# Reading an antibody interface with the toxin HicA

The target is the toxin HicA: MGKREKLLKKILSGQSDYSISFSDLTNLLIFLGFKRRLKGSHNIFTKDGIIERINLQAEGSMAKGYQIKQIRKILTTYKFIINDDNE

The starting binder is an antibody Fv: VH: QVQLVQSGAEVKKPGSSVKVSCKASGYTLIYYYLHWVRQAPGQGLEWMGEIDPFFGEIDYNQRFKGRVTITADESTSTAYMELSSLRSEDTAVYYCARGMQDNPWALDIWGQGTLVTVSS VL: DIVMTQTPLSLSVTPGQPASISCRSSQSLVDIDDETGLHWYLQKPGQSPQLLIYEVSKRASGVPDRFSGSGSGTDFTLKISRVEAEDVGVYYCMQSYDITSTFGQGTKLEIK

The two are predicted to dock like this:
């Protein structure tokens, strides 16, 4: 099971929302096909077919926990998975 | 049709406040950034601030030093801008404008503007 | 704040002739995703501004292909290949790279 699959499962589980690395999260979103745009400290992620924007700001080296909750909702709504059947 | 419709012109005295409304129709307010931009008579455009209505994230132009308050009400599809401690230099047309879905800072739909006149 | 400087501040153009407007930022507007936060608006007389070009070179919906944008770093250009009467108005560039967005001073385009 790869690092990205572990992180995706961690986010979807909801058990560690205040302990997710900002860089790991942004790398996962890019891997899932989101495009990043920056304005000041805002990191905005968008993807064709997803009407919601993901709006992230770091809290030190970590993502803000409330933003993880919003990301989980989006990932669940659009049924994101890293297809890793039997891996 | 997609549009932003603003409240009517206002005449205010120095030291008072004004609250301009911006009603969205033809689209869902919370999925787009909303911005406020003003234009003094015969002058250029000045960005005042922005709100992400979905997350409630707000950024202000610091030139207004806490005099501007931007809010949004999903239930009425209406955003608001309140400017306090008005001065004669605040006489301007105030616009609301929508950011594009895939670029929140490219302003693709603009309201008709609201003239606010500050005079003693 | 990032200062956006437009040149010229006004121009008068014979219909059918090209026009070019320059916008220079006080610092680089480099973005990590090739998407530069530099946009162009037209405000026709008596109207609200309208988006022409976003992210340097992308035309907004309904904007004719005689409008084009280019540039990078600190130097950006809006070109109109053949000016028409309906192009009269004030053109503004805008940066959205910084937390505080700023506009250029505007360039007034008039017909002859």
């Amino acid at each position: 099971m790869g690092k990205r699959e572990k992180l995706l499962k961690k986010i979807l589980s909801g058990q560690s929302d205040y302990s997710i690395s900002f860089s790991d999260l942004t790398n996962l979103l890019i891997f899932l096909g989101f495009k990043r745009r920056l304005k000041g400290s805002h990191n905005i992620f968008t993807k064709d077919g997803i009407i919601e924007r993901i709006n992230l700001q770091a809290e030190g080296s970590m993502a803000k926990g409330y933003q993880i909750k919003q990301i989980r909702k989006i990932l669940t709504t659009y049924k994101f998975i890293i297809n890793d059947d039997n891996e | 049709q997609v549009q932003l419709v603003q409240s009517g012109a206002e005449v205010k005295k120095p030291g008072s406040s004004v609250k301009v409304s911006c009603k969205a129709s033809g689209y869902t307010l919370i999925y787009y950034y909303l911005h406020w931009v003003r234009q003094a008579p015969g002058q250029g455009l000045e960005w005042m601030g922005e709100i992400d209505p979905f997350f409630g994230e707000i950024d202000y132009n610091q030139r207004f030093k806490g005099r501007v308050t931007i809010t949004a009400d999903e239930s009425t599809s209406t955003a608001y801008m309140e400017l306090s401690s008005l001065r004669s230099e605040d006489t301007a047309v105030y616009y609301c404008a929508r950011g594009m879905q895939d670029n929140p800072w490219a302003l693709d739909i603009w309201g008709q503007g609201t003239l606010v006149t500050v005079s003693s | 704040d990032i200062v956006m400087t437009q040149t010229p501040l006004s121009l008068s153009v014979t219909p059918g002739q090209p026009a070019s407007i320059s916008c220079r930022s006080s610092q680089s507007l480099v973005d990590i995703d090739d998407e530069t936060g530099l946009h162009w608006y037209l405000q026709k007389p008596g109207q609200s501004p309208q988006l022409l070009i976003y992210e340097v070179s992308k035309r907004a919906s309904g904007v004719p292909d005689r409008f084009s944008g280019s540039g990078s770093g600190t130097d950006f250009t809006l070109k109109i290949s053949r000016v028409e009467a309906e192009d009269v108005g004030v053109y503004y560039c805008m940066q959205s790279y910084d937390i505080t967005s700023t506009f250029g001073q505007g360039t007034k385009l008039e017909i002859k």

The site lies mostly on HicA's strands and adjoining loops. One stretch presents basic R36, R37 and K39 around hydrophobic L38, with H42 and I44 nearby. Another runs from I51 to N55, near Q70 on a helix.

Binder residues are labeled VH or VL and numbered sequentially along each chain. Each variant is built on, and compared with, the baseline, meaning the best design so far. All structures and binding effects are computed estimates, untested by experiment.

## Around HicA's strand from R37 to K39

The first variant changes D to S at VH position 59 and S to K at VL position 101. One would expect it to bind far more weakly than the start. Originally, VH D59 hydrogen bonds to HicA H42, and VL S101, in CDR-L3, to HicA K39. The variant has no reliable pose. Two neighboring lysines may repel, but either mutation could be responsible.

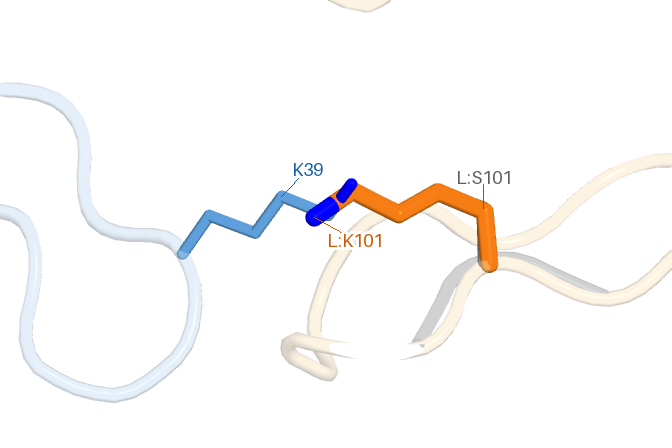
S to K at VL position 101, laid onto the starting pose beside HicA K39, with the old side chain gray, the new orange and the target blue. Only one of the repeated predictions is pictured each time, with dashes for its possible hydrogen bonds; some don't hold up in repeat predictions, and the text doesn't count them.

With S to W at VL position 101 alone, predicted affinity is far lower. No dependable complex emerges, but a bulky indole plausibly cannot fit where serine's small hydroxyl meets HicA K39.

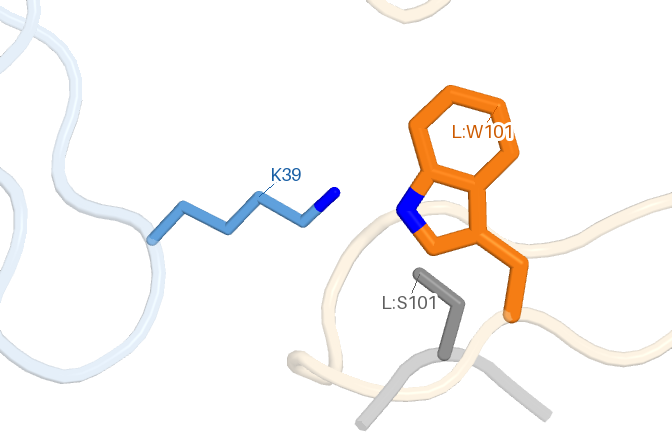
S to W at VL position 101, beside HicA K39.

For Y to D at VH position 32 with D to K at VL position 31, the computed effect is about neutral. Both original residues only graze the target. Now VH D32, in CDR-H1, forms a salt bridge with HicA R53, and VL K31, in CDR-L1, rests against HicA L38. Losses elsewhere may offset this, including VH D102's backbone hydrogen bond to HicA R37. Neither mutation is kept.

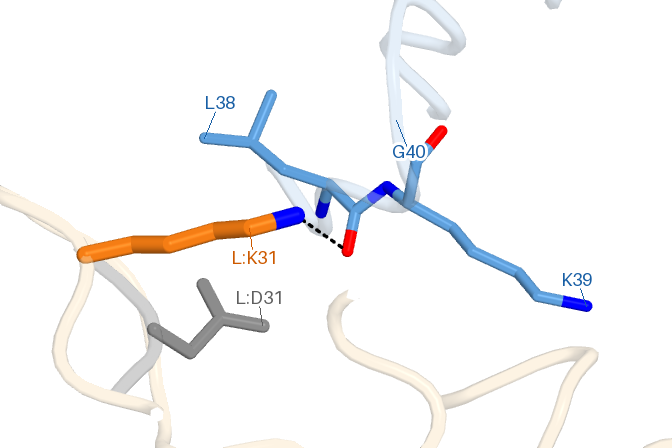
D to K at VL position 31, with HicA L38, K39 and G40.

Changing W to Y at VH position 105 and D to K at VL position 31 is expected to weaken binding. VH W105, in CDR-H3, spans HicA R37, L38, K39 and I44. Tyrosine offers less nonpolar surface, but with an uncertain pose and a second mutation, the cause is unresolved. The start remains the baseline.

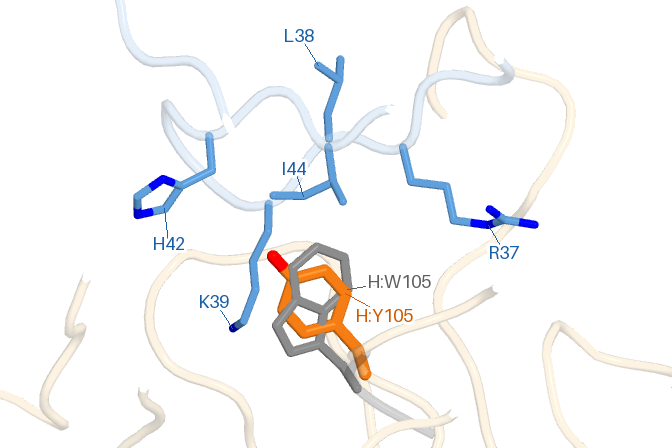
W to Y at VH position 105, among HicA R37, L38, K39 and I44.

## CDR-H2 and its neighboring loops

With F to W at VH position 55, modeled affinity is higher, and this becomes the baseline. The CDR-H2 phenylalanine lies against HicA N55 and Q70. Tryptophan keeps the Q70 contact, reaches HicA E52 and hydrogen bonds to the backbone of HicA R53. Its ring NH, a donor that phenylalanine lacks, probably helps. Other contacts shift too: VH E57 gains a hydrogen bond to HicA N55, while VH E50 loses its salt bridge to HicA K39.

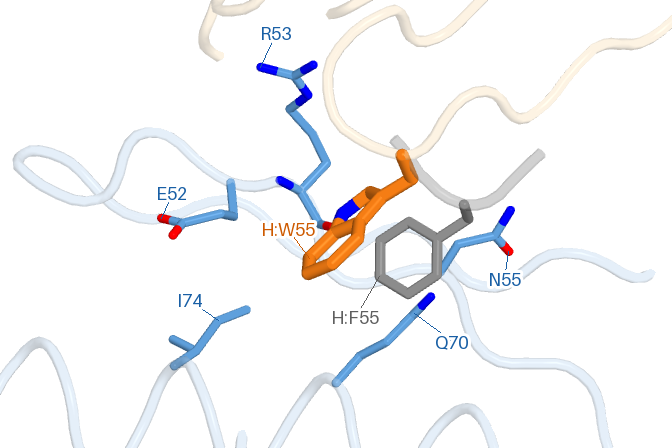
F to W at VH position 55, with HicA E52, R53, N55 and Q70.

For F to D at VH position 54 with Q to L at VH position 101, the predicted effect is strongly unfavorable. VH F54 covers HicA I51 and E52, while VH Q101 brushes the same region. The variant cannot be placed reliably. Aspartate may be repelled by HicA E52, though the loss of glutamine's polar amide could also matter.

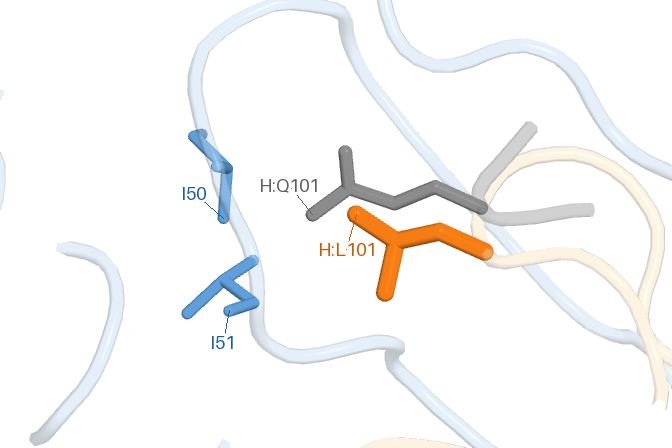
Q to L at VH position 101, near HicA I50 and I51.

After Y to A at VH position 33 and W to F at VH position 105, one would expect about equally tight binding. Alanine gives up most of tyrosine's packing against HicA R53, and phenylalanine holds HicA K39 and I44 but loses R37. A new salt bridge from VH E50 to HicA R53 may compensate. The baseline stays.

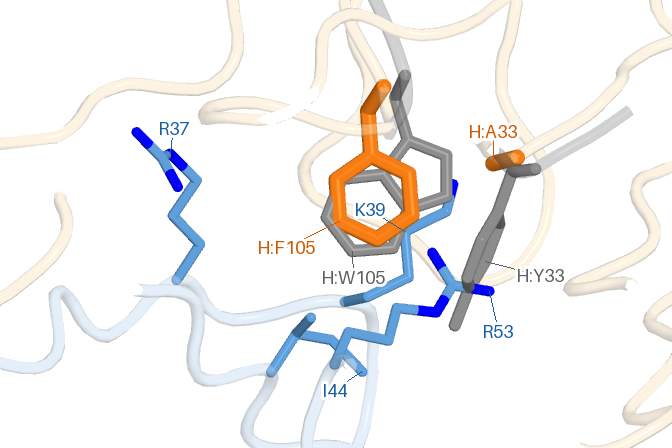
Y to A at VH position 33 and W to F at VH position 105, with HicA R37, K39, I44 and R53.

With F to R at VH position 54 and D to F at VL position 33, predicted affinity is lower. A positive charge replaces the ring against HicA I51 and E52, and an acid disappears from near HicA R36. Either could be unwelcome on this basic surface, but the pose is too uncertain to tell.

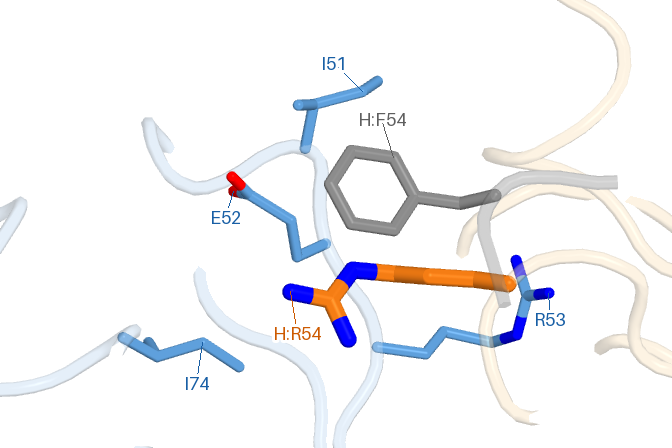
F to R at VH position 54, near HicA I51, E52 and R53.

For F to G at VH position 54 with E to S at VH position 57, the computed effect is favorable, and both join the baseline. Glycine makes no lasting contact, and serine gives up glutamate's hydrogen bond to HicA N55. The gains come elsewhere: VH Y31 packs against HicA E52, VH Y33 hydrogen bonds to HicA N55, and VH E50 regains HicA K39. Smaller residues may let their neighbors settle, though neither mutation can take sole credit.

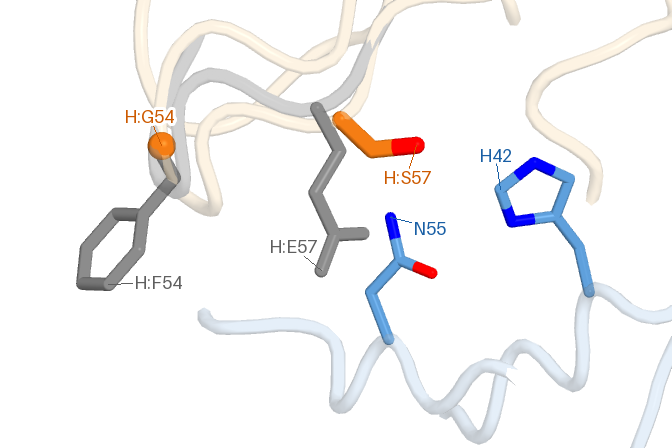
F to G at VH position 54 and E to S at VH position 57, near HicA H42 and N55, with the old binder laid onto the new pose.

## CDR-L3 and CDR-H3 at HicA K39

Changing S to R at VL position 101 is expected to weaken binding greatly. No trustworthy pose results. Arginine is long and positive, so both crowding and repulsion are plausible where serine hydrogen bonds to HicA K39.

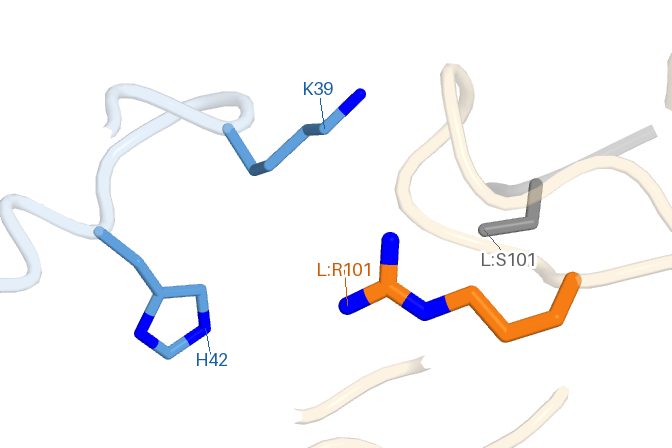
S to R at VL position 101, with HicA K39 and H42.

With W to M at VH position 105, modeled affinity is about the same. Of tryptophan's four packing partners, methionine retains only HicA K39. CDR-L1 may make up the difference through new contacts with HicA K35, R36 and the L38 backbone. Tryptophan stays in the baseline.

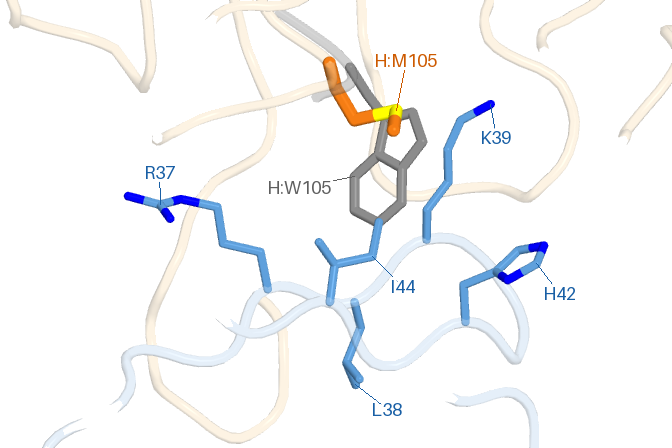
W to M at VH position 105, among HicA R37, L38, K39 and I44.

For I to V at VL position 99 with S to D at VL position 101, the predicted effect is unfavorable. Aspartate does form a salt bridge with HicA K39. However, VL position 99 loses its backbone hydrogen bond to that lysine, and VL Y97 loses its backbone bond to HicA G40. The loop's fit may matter more than an added charge pair, whichever mutation disturbs it.

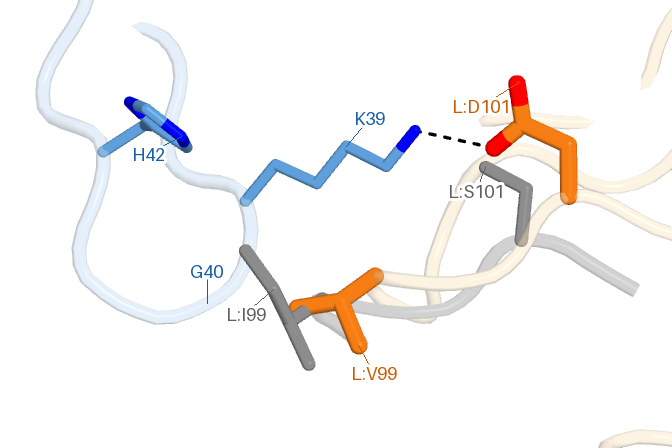
I to V at VL position 99 and S to D at VL position 101, with HicA K39, G40 and H42.

## Around HicA R53 and R37

After Y to V at VH position 33, one would expect binding much like the baseline's, and the mutation is not kept. Tyrosine packs against HicA R53 and hydrogen bonds to HicA N55, whereas valine only skims the arginine. VH S57 picks up a bond to HicA N55, perhaps covering the loss.

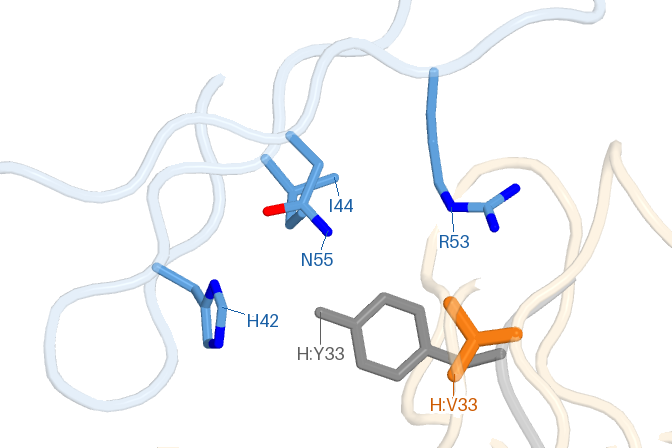
Y to V at VH position 33, with HicA H42, I44, R53 and N55.

With D to G at VH position 52 and D to P at VH position 102, computed affinity is far lower. Glycine removes the carboxylate that engages HicA R53 and N55. Proline constrains CDR-H3 where its backbone hydrogen bonds to HicA R37. Either could be costly, and there is no reliable structure to separate them.

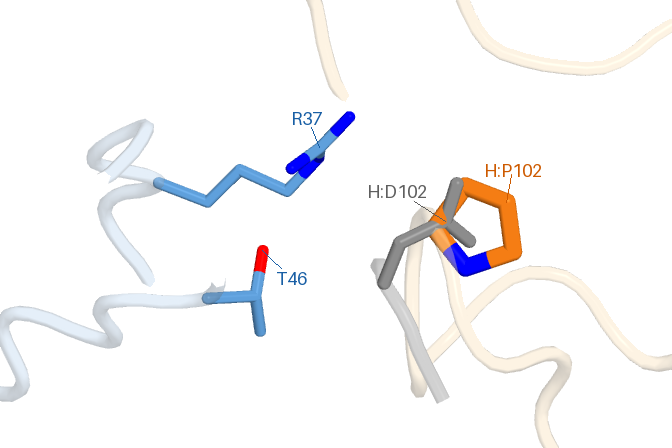
D to P at VH position 102, near HicA R37 and T46.

For E to N at VL position 35 with K to N at VL position 58, the predicted effect is favorable, and both are carried forward. VL E35 hardly reaches the target, but its replacement hydrogen bonds to the HicA R36 backbone and lies against HicA R37. VL K58, in CDR-L2, sits near positive HicA K35 and R37, while asparagine there makes no consistent contact. The new bond and relief of repulsion may both contribute.

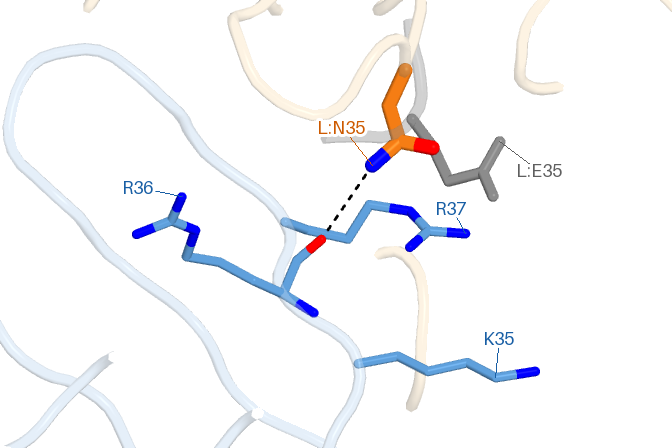
E to N at VL position 35, with HicA K35, R36 and R37.

Changing Y to A at VH position 31 and D to N at VH position 59 is expected to weaken binding sharply. Alanine keeps the backbone hydrogen bond to HicA R53 but loses tyrosine's packing against HicA I51 and E52. Asparagine preserves the contacts with HicA H42. The missing ring seems the likelier cause, although the lost negative charge cannot be excluded.

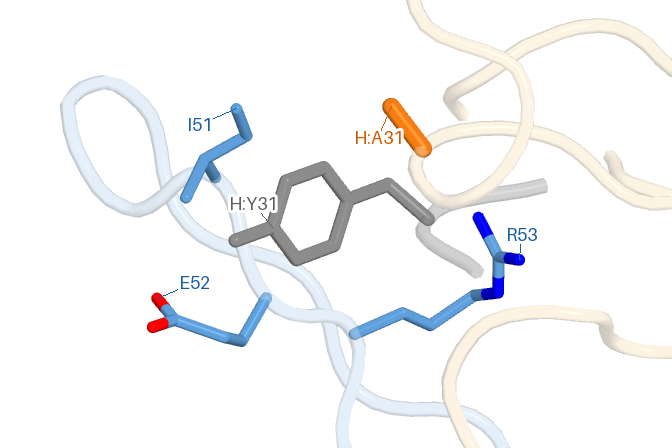
Y to A at VH position 31, with HicA I51, E52 and R53.

## The whole interface

The best design overall is: VH: QVQLVQSGAEVKKPGSSVKVSCKASGYTLIYYYLHWVRQAPGQGLEWMGEIDPGWGSIDYNQRFKGRVTITADESTSTAYMELSSLRSEDTAVYYCARGMQDNPWALDIWGQGTLVTVSS VL: DIVMTQTPLSLSVTPGQPASISCRSSQSLVDIDDNTGLHWYLQKPGQSPQLLIYEVSNRASGVPDRFSGSGSGTDFTLKISRVEAEDVGVYYCMQSYDITSTFGQGTKLEIK

It carries VH G54, W55 and S57 with VL N35 and N58. It is predicted to bind far better than the start, with moderate confidence in the modeled interface.

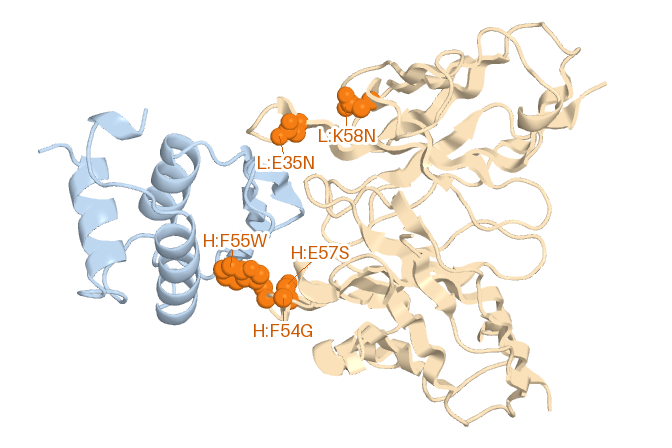
The final complex, with HicA pale blue, the binder pale orange and side chains that differ from the start as orange spheres.

Along HicA I51 to N55, the predictions favor aromatic packing supported by hydrogen bonds. Tryptophan at VH position 55 has the most direct evidence. Paired mutations also argue for keeping the ring of VH Y31 and the acid of VH D52, with small residues at VH positions 54 and 57.

Along HicA's basic strand, they favor a small, neutral serine at VL position 101 and, as a pair, neutral amides at VL positions 35 and 58. In the final model, VH E50, VL D33 and VL E55 supply salt bridges to HicA K39, R36 and R37 respectively. There is latitude at VH position 33, which tolerates valine, and VH position 105, which tolerates methionine.

The predictions most clearly disfavor bulky or positive side chains at VL position 101. Less directly, they caution against charge at VH position 54, proline at VH position 102, and trading CDR-L3's backbone hydrogen bonds for a salt bridge.